Researcher: The target is a DUF4286 domain-containing protein from Flavobacteriales: MRQISFNRRSNRILYNITISLEARIFPEWLAFMKENHIPKVFETGCFSGYKICRIIDESTKNYSVSLQYFAVNEEKFRLYSKEFAPSLQMEYSVRFGSNAPAFTTVLHALEEGEIASEIEPSKN

The starting design is an 86-residue minibinder: DALERFAAFFKNPTNFAYAAVGLLMDYARENGYPEEEVKRAAKEIVEKFISKSDSFEKLRSEAERYIAEGNYEKFIELLVRFVLEQ

Co-folded model of the target and the binder:
Amino acid sequence: MRQISFNRRSNRILYNITISLEARIFPEWLAFMKENHIPKVFETGCFSGYKICRIIDESTKNYSVSLQYFAVNEEKFRLYSKEFAPSLQMEYSVRFGSNAPAFTTVLHALEEGEIASEIEPSKN
Amino acid sequence: DALERFAAFFKNPTNFAYAAVGLLMDYARENGYPEEEVKRAAKEIVEKFISKSDSFEKLRSEAERYIAEGNYEKFIELLVRFVLEQ
Repeated sequence: MRQISFNRRSNRILYNITISLEARIFPEWLAFMKENHIPKVFETGCFSGYKICRIIDESTKNYSVSLQYFAVNEEKFRLYSKEFAPSLQMEYSVRFGSNAPAFTTVLHALEEGEIASEIEPSKN
Repeated sequence: DALERFAAFFKNPTNFAYAAVGLLMDYARENGYPEEEVKRAAKEIVEKFISKSDSFEKLRSEAERYIAEGNYEKFIELLVRFVLEQ
């Protein structure tokens, strides 16, 4: 069955948002996202999870961040984009203005895999 | 360079519109306009801007010039005029 290896544990649509901000703003930005914005995004029922990553780029002093939402499916992502994204994106832009501009891209997950479990994870 | 990053904003009407909202809010705060009224106006501007997407390309080239020059006041004026003039 086609779904068994890929669809069981992965989301086909990743809603990626790249945010450029100064490092001194990051704690305030993260607090707002975790306490206010992300919960509102999940209240829509359109996403199953998220990840926030720092983008490592030594060529700039900006503190760039990738926020990825994992859409439940394409239908839910289309619903989010049409019915919920405008108000949520507006609220974000109102809150941060030009201090944390966000650029959205839609990604279609084509392939993913894991290394076998016998490989020891890094110990801390 | 910076132009390639801004070019990505300008190729996507939605990303462009919300970047413009951010600049509009900065301008409003600097001049003491009420946030809720500016937010409602910004929402209306964005909705009209996106619905006129085939006009977006003409607006984009002029907007790119103003942003490259750092002339954000003319950029904001351009957006307001675009929405009001249909």

What does the site look like?

Modeller: On the target, a helical stretch carries P86, Q89, M90, S93 and V94. A loop with G97, S98 and P101 leads into strand residues F103, T104 and T105, with S20, N62 and S64 nearby. All structures and outcomes here are computed, with nothing measured in a lab.

Researcher: Are the binder edits A19F, L23I, K39L and I76L predicted to harm or help the complex?

Modeller: They help, and this candidate becomes the baseline. The starting design has no reliable placement, but now F19 rests on target S98 and P101, I23 on target S98, and L39 on target M90. L76 makes no lasting contact. The added nonpolar surface plausibly suits the target's proline and methionine, though no single edit can take the credit.

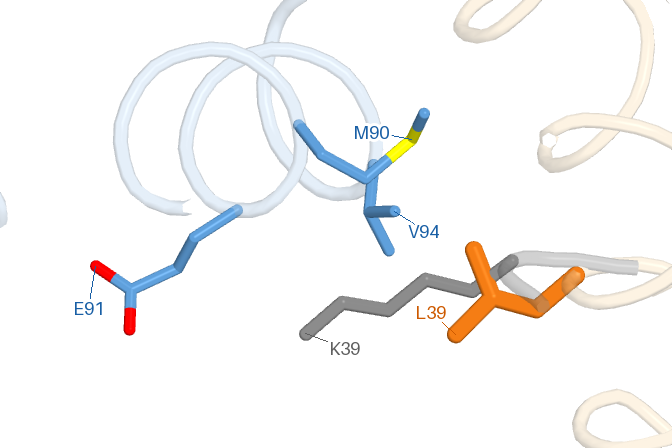
K39L beside target M90, E91 and V94, with the old side chain gray, the new one orange and target residues blue. Here and below, any dashes link polar atoms that lie close in one sampled model; the discussion ignores those that don't recur across predictions.

Researcher: Is predicted binding lost with R5H, Y18N and F19R?

Modeller: Yes, it declines sharply, and no convincing complex forms. In the baseline, R5 hydrogen-bonds to target S20, Y18 lies against target Q89, M90 and S93, and F19 covers target S98 and P101. Shortening the first two and putting a charge on the third probably weakens several footholds at once.

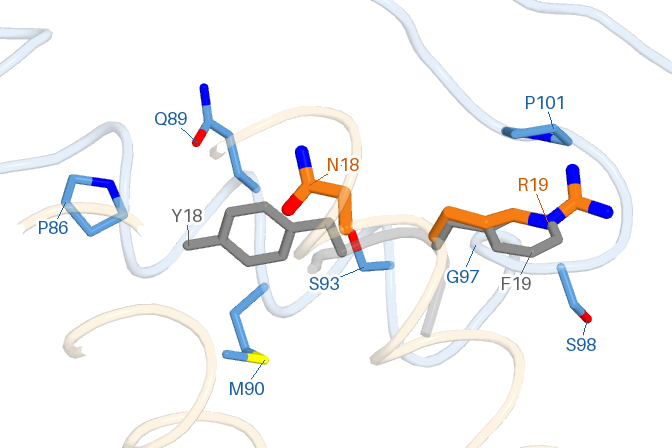
Y18N and F19R with target Q89, M90, S93, S98 and P101.

Researcher: Is modelled binding impaired by A2I, T14E and K43E?

Modeller: Not at all; it's enhanced, and all three carry forward. Binder positions 2 and 14 have no persistent target contact before or after, and position 43 leans on target M90 as either lysine or glutamate. The contacts don't explain the gain.

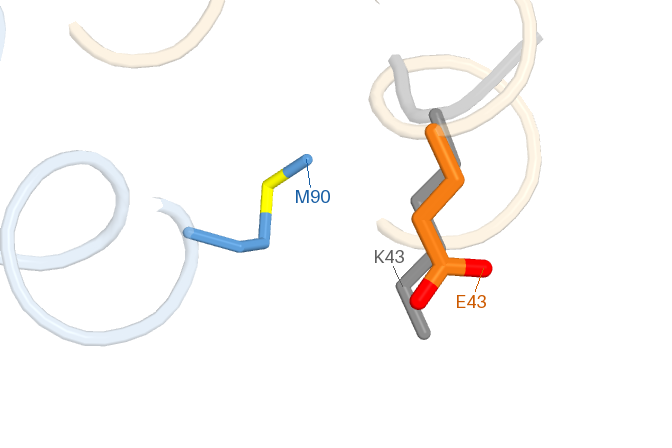
K43E next to target M90.

Researcher: Is the candidate with N15M and G22Y a predicted improvement over the baseline?

Modeller: No, it's a large step backward, with no dependable placement. Binder N15 only grazes target F103, and G22 grazes target S93, G97 and S98. Glycine may let the binder's second helix approach that surface closely, leaving no room for tyrosine, but the methionine could also contribute.

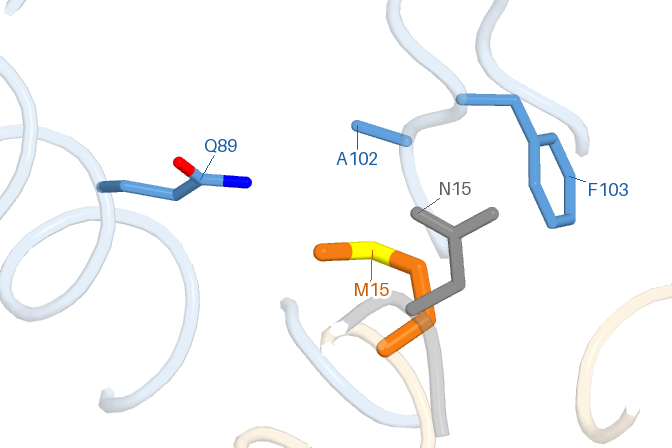
N15M, overlaid on the earlier pose, with target Q89, A102 and F103.

Researcher: Are F10M, I23T, R29I and A42V expected to raise affinity?

Modeller: No, predicted affinity falls steeply, and the binder's position becomes uncertain. Isoleucine cannot reproduce R29's hydrogen bond to the backbone of target V94, and threonine offers target S98 less packing surface than I23. Either loss could matter. Beforehand, binder A42 only brushes target M90 and F10 has no stable contact.

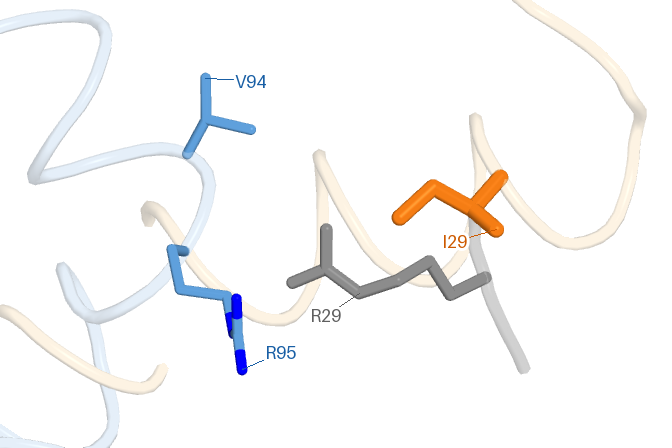
R29I, overlaid on the earlier pose, with target V94 and R95.

Researcher: Do R40K, V46P, K52H and S55E harm or help the modelled complex?

Modeller: They help, giving a new baseline. Only binder position 46 contacts the target, meeting its M90 as both valine and proline. Proline often strains a helix and might reshape the third one here, but the contacts show no clear cause.

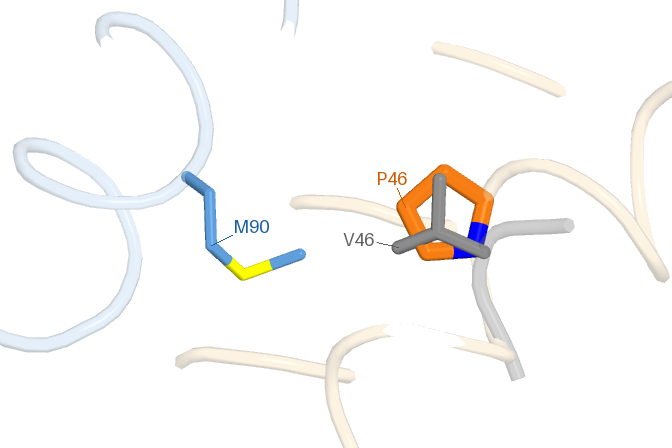
V46P beside target M90.

Researcher: Do the predictions show binding lost with R5Y, F9Y, R29I and E43D?

Modeller: Yes, it drops greatly, leaving no credible bound arrangement. The two arginines that hydrogen-bond to target S20 and the target's V94 backbone are gone. The ring against target F103 also gains a hydroxyl, and the side chain on target M90 shortens. R29I has now appeared in two large setbacks, though never alone.

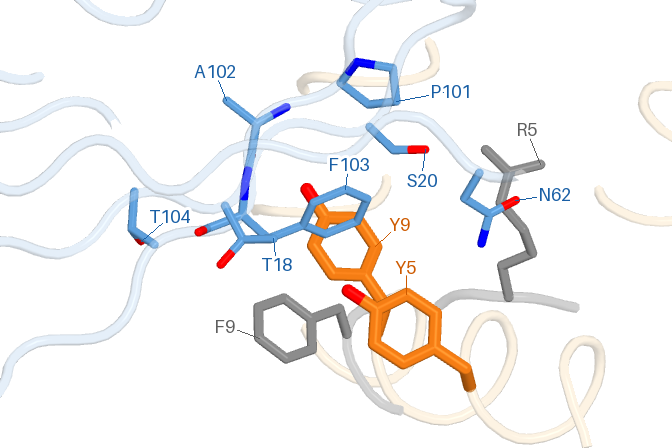
F9Y and R5Y, overlaid on the earlier pose, with target S20, N62 and F103.

Researcher: Do F9L, F10L and A41V impair predicted binding?

Modeller: No, they enhance it and join the baseline. L9 keeps the contact with target F103, and L10 now reaches that ring too, while V41 stays off the interface. Binder N15 gains hydrogen bonds to the backbone and side chain of target T104, although F19 leaves target S98. Two leucines may fit around the target's ring better than two bulky phenylalanines.

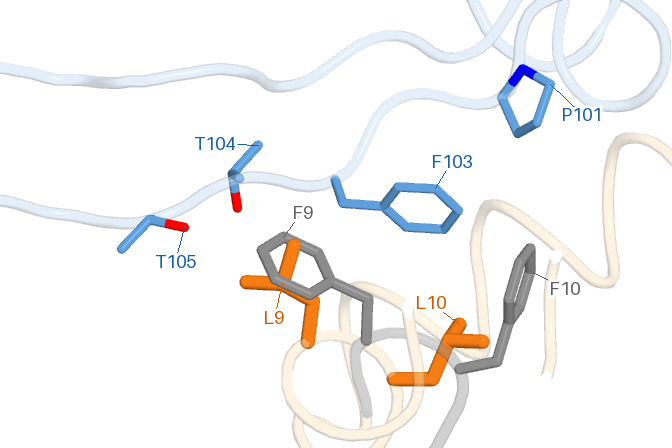
F9L and F10L with target P101, F103, T104 and T105.

Researcher: Does the candidate with F6H, L10F, F19M and G22T improve on the baseline in the predictions?

Modeller: No, it's far behind and cannot be placed reliably. In the baseline, F6 sits on target S20 and F103, L10 on target F103, and F19 on target P101. The edits make this nonpolar cluster more polar and change its shape, while threonine adds bulk where G22 skims the target. Any of these could spoil the fit.

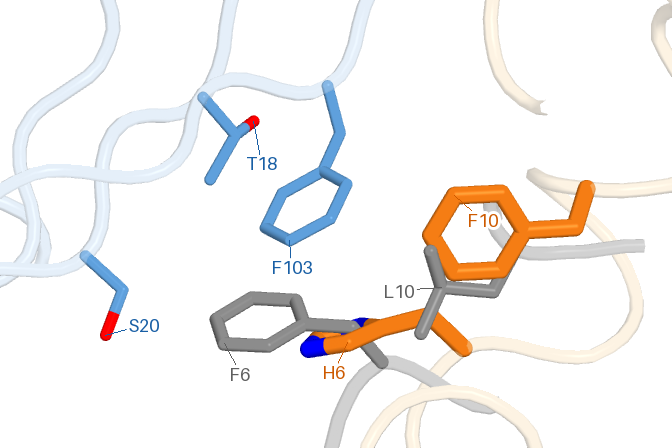
F6H and L10F with target T18, S20 and F103.

Researcher: Do F6Y, I23T and P46M bring a computed gain in affinity?

Modeller: No, they reduce predicted affinity greatly. Y6 keeps the packing of F6 and adds hydrogen bonds to target S20 and S64, but R5 loses its bond to that same S20. T23 loses a faint contact with target S98, and M46 only grazes target M90. Binder Y18 and D26 each gain a hydrogen bond, yet Y18 stops packing against target M90 and S93. Extra hydrogen bonds apparently don't make up for the losses.

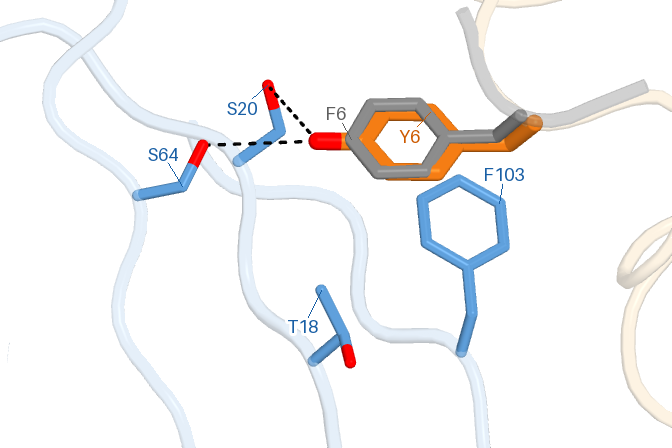
F6Y with target T18, S20, S64 and F103.

Researcher: Are D54E and I67L harmful or helpful to the predicted complex?

Modeller: Helpful, and both are kept. They sit in the binder's fourth helix, without steady target contact before or after. Elsewhere, Y18 gains a hydrogen bond to the backbone of target P86 while losing its packing on target S93. D26 settles against target G97 and bonds to the backbone of target S98. The benefit is presumably indirect.

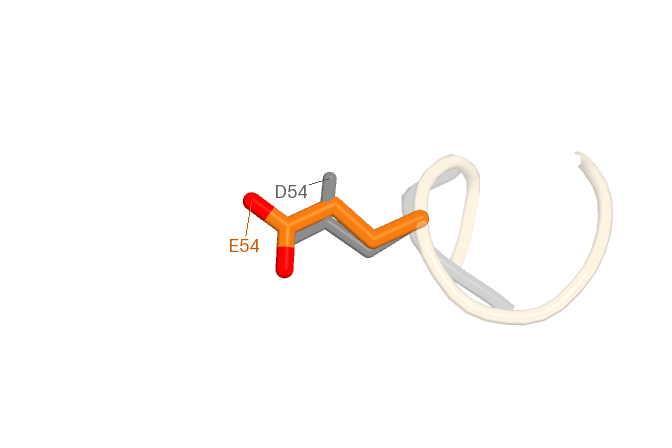
D54E, with no target residue close enough to draw.

Researcher: Is modelled binding lost with L9Y and N15H?

Modeller: Yes, it declines heavily. Both new residues still meet target F103, but H15 lacks asparagine's two hydrogen bonds to target T104. Binder R5 loses its bond to target S20, Y18 its bond to target P86, and F19 its contact with target F103. New packing on target S93 and V94 doesn't compensate. Asparagine's small amide, both donor and acceptor, may suit the strand particularly well.

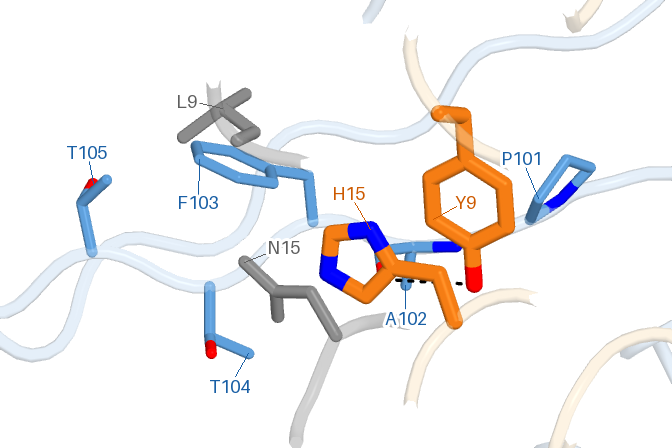
N15H and L9Y with target F103, T104 and T105.

Researcher: Is binding expected to be impaired by D1N, F19M, V21W and D26H?

Modeller: Yes, severely, and the prediction offers no trustworthy placement. Baseline F19 covers target P101 and F103, V21 fits against target M90 and S93, and D26 hydrogen-bonds to both backbone and side chain of target S98. Tryptophan may crowd the target helix, and histidine may miss aspartate's bonds. Binder D1 has no regular contact to lose.

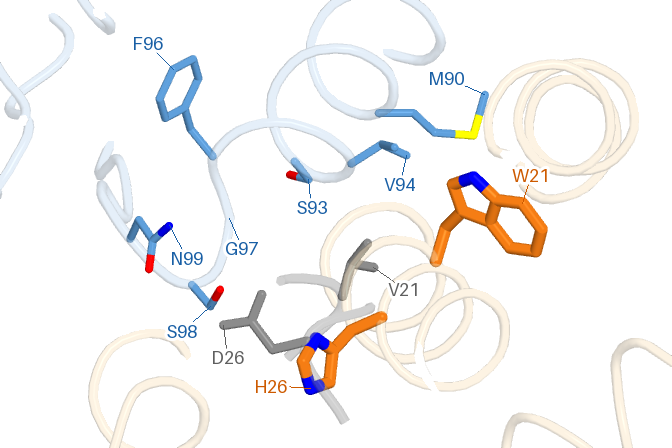
D26H and V21W with target M90, S93, V94, G97 and S98.

Researcher: Is the candidate with E14A, N15S and Y18W a computed improvement over the baseline?

Modeller: No, it's a step backward, and the binder shifts. A14 loses a light touch on target T104, and S15 bonds to the backbone of target A102 instead of T104. W18 still lies along target Q89 and M90, adding S93, but loses tyrosine's bond to target P86. Binder R5 trades its bonds to target S20 and S64 for a salt bridge with target E22, and F6 moves from target F103 to P101. The new contacts seem a poorer match.

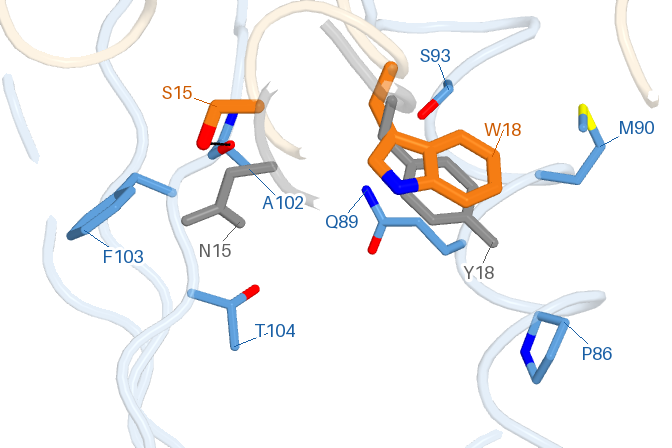
Y18W and N15S with target P86, Q89, M90, A102 and T104.

Researcher: Are L9H and E43S predicted gain-of-affinity edits?

Modeller: No, predicted affinity is about unchanged, so the baseline stays. H9 retains leucine's packing on target F103 and adds a hydrogen bond to target T105, while the shorter S43 scarcely reaches target M90. A gain and a loss may cancel, or both positions may tolerate these edits.

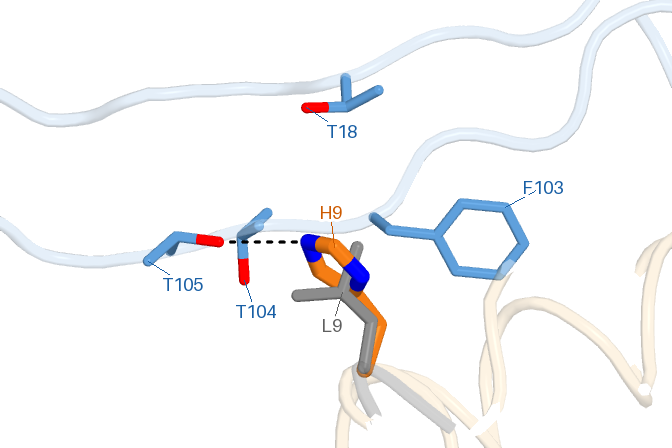
L9H with target T18, F103, T104 and T105.

Researcher: Do I2L, F6Y, Y18D and E43F harm or help the computed complex?

Modeller: They harm it greatly, and no clear docking remains. Aspartate removes the Y18 ring that spans target Q89 and M90 and is probably too short to reach target P86. The other edits alter F6's contact with target S20 and F103, I2's slight touch on the same patch, and E43's contact with target M90, so the cause may be shared.

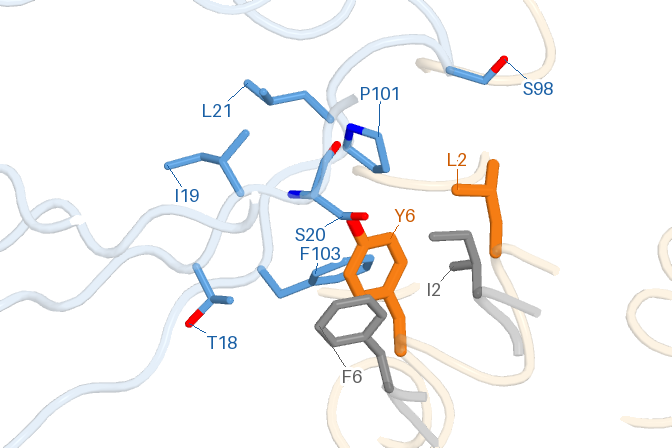
F6Y and I2L, overlaid on the earlier pose, with target S20, P101 and F103.

Researcher: Which design comes out best overall?

Modeller: The baseline reached with D54E and I67L, which is predicted to bind far better than the start and has a confidently modelled interface: DILERFAALLKNPENFAYFAVGILMDYARENGYPEEEVLKVAEEIPEKFISHSEEFEKLRSEAERYLAEGNYEKFLELLVRFVLEQ

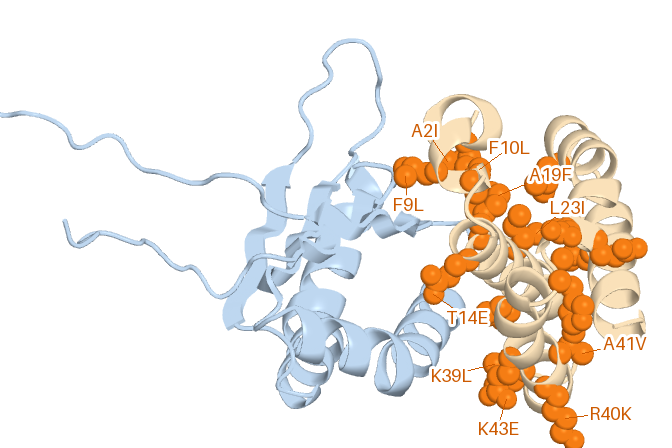
The whole final complex, with the target pale blue, the binder pale orange and side chains that differ from the start as orange spheres.

Researcher: What does this target want from a binder?

Modeller: The predictions favor nonpolar packing on two patches. Around target F103 and P101, the binder uses phenylalanines at 6 and 19 and leucines at 9 and 10, with histidine apparently tolerated at 9. On the target helix, binder Y18, V21, E43 and P46 surround target M90, while M25 and L39 cover target V94.

They also favor hydrogen-bonding side chains of suitable reach: arginine at 5 for target S20 and S64, asparagine at 15 for target T104, tyrosine at 18 for the backbone of target P86, aspartate at 26 for target S98, and arginine at 29 for the backbone of target V94.

They disfavor candidates that replace those bonding residues, add bulk at binder V21 or G22, make F6 or I23 more polar, or give up the ring at 19. Since every edit comes with others, these preferences are inferences from combinations.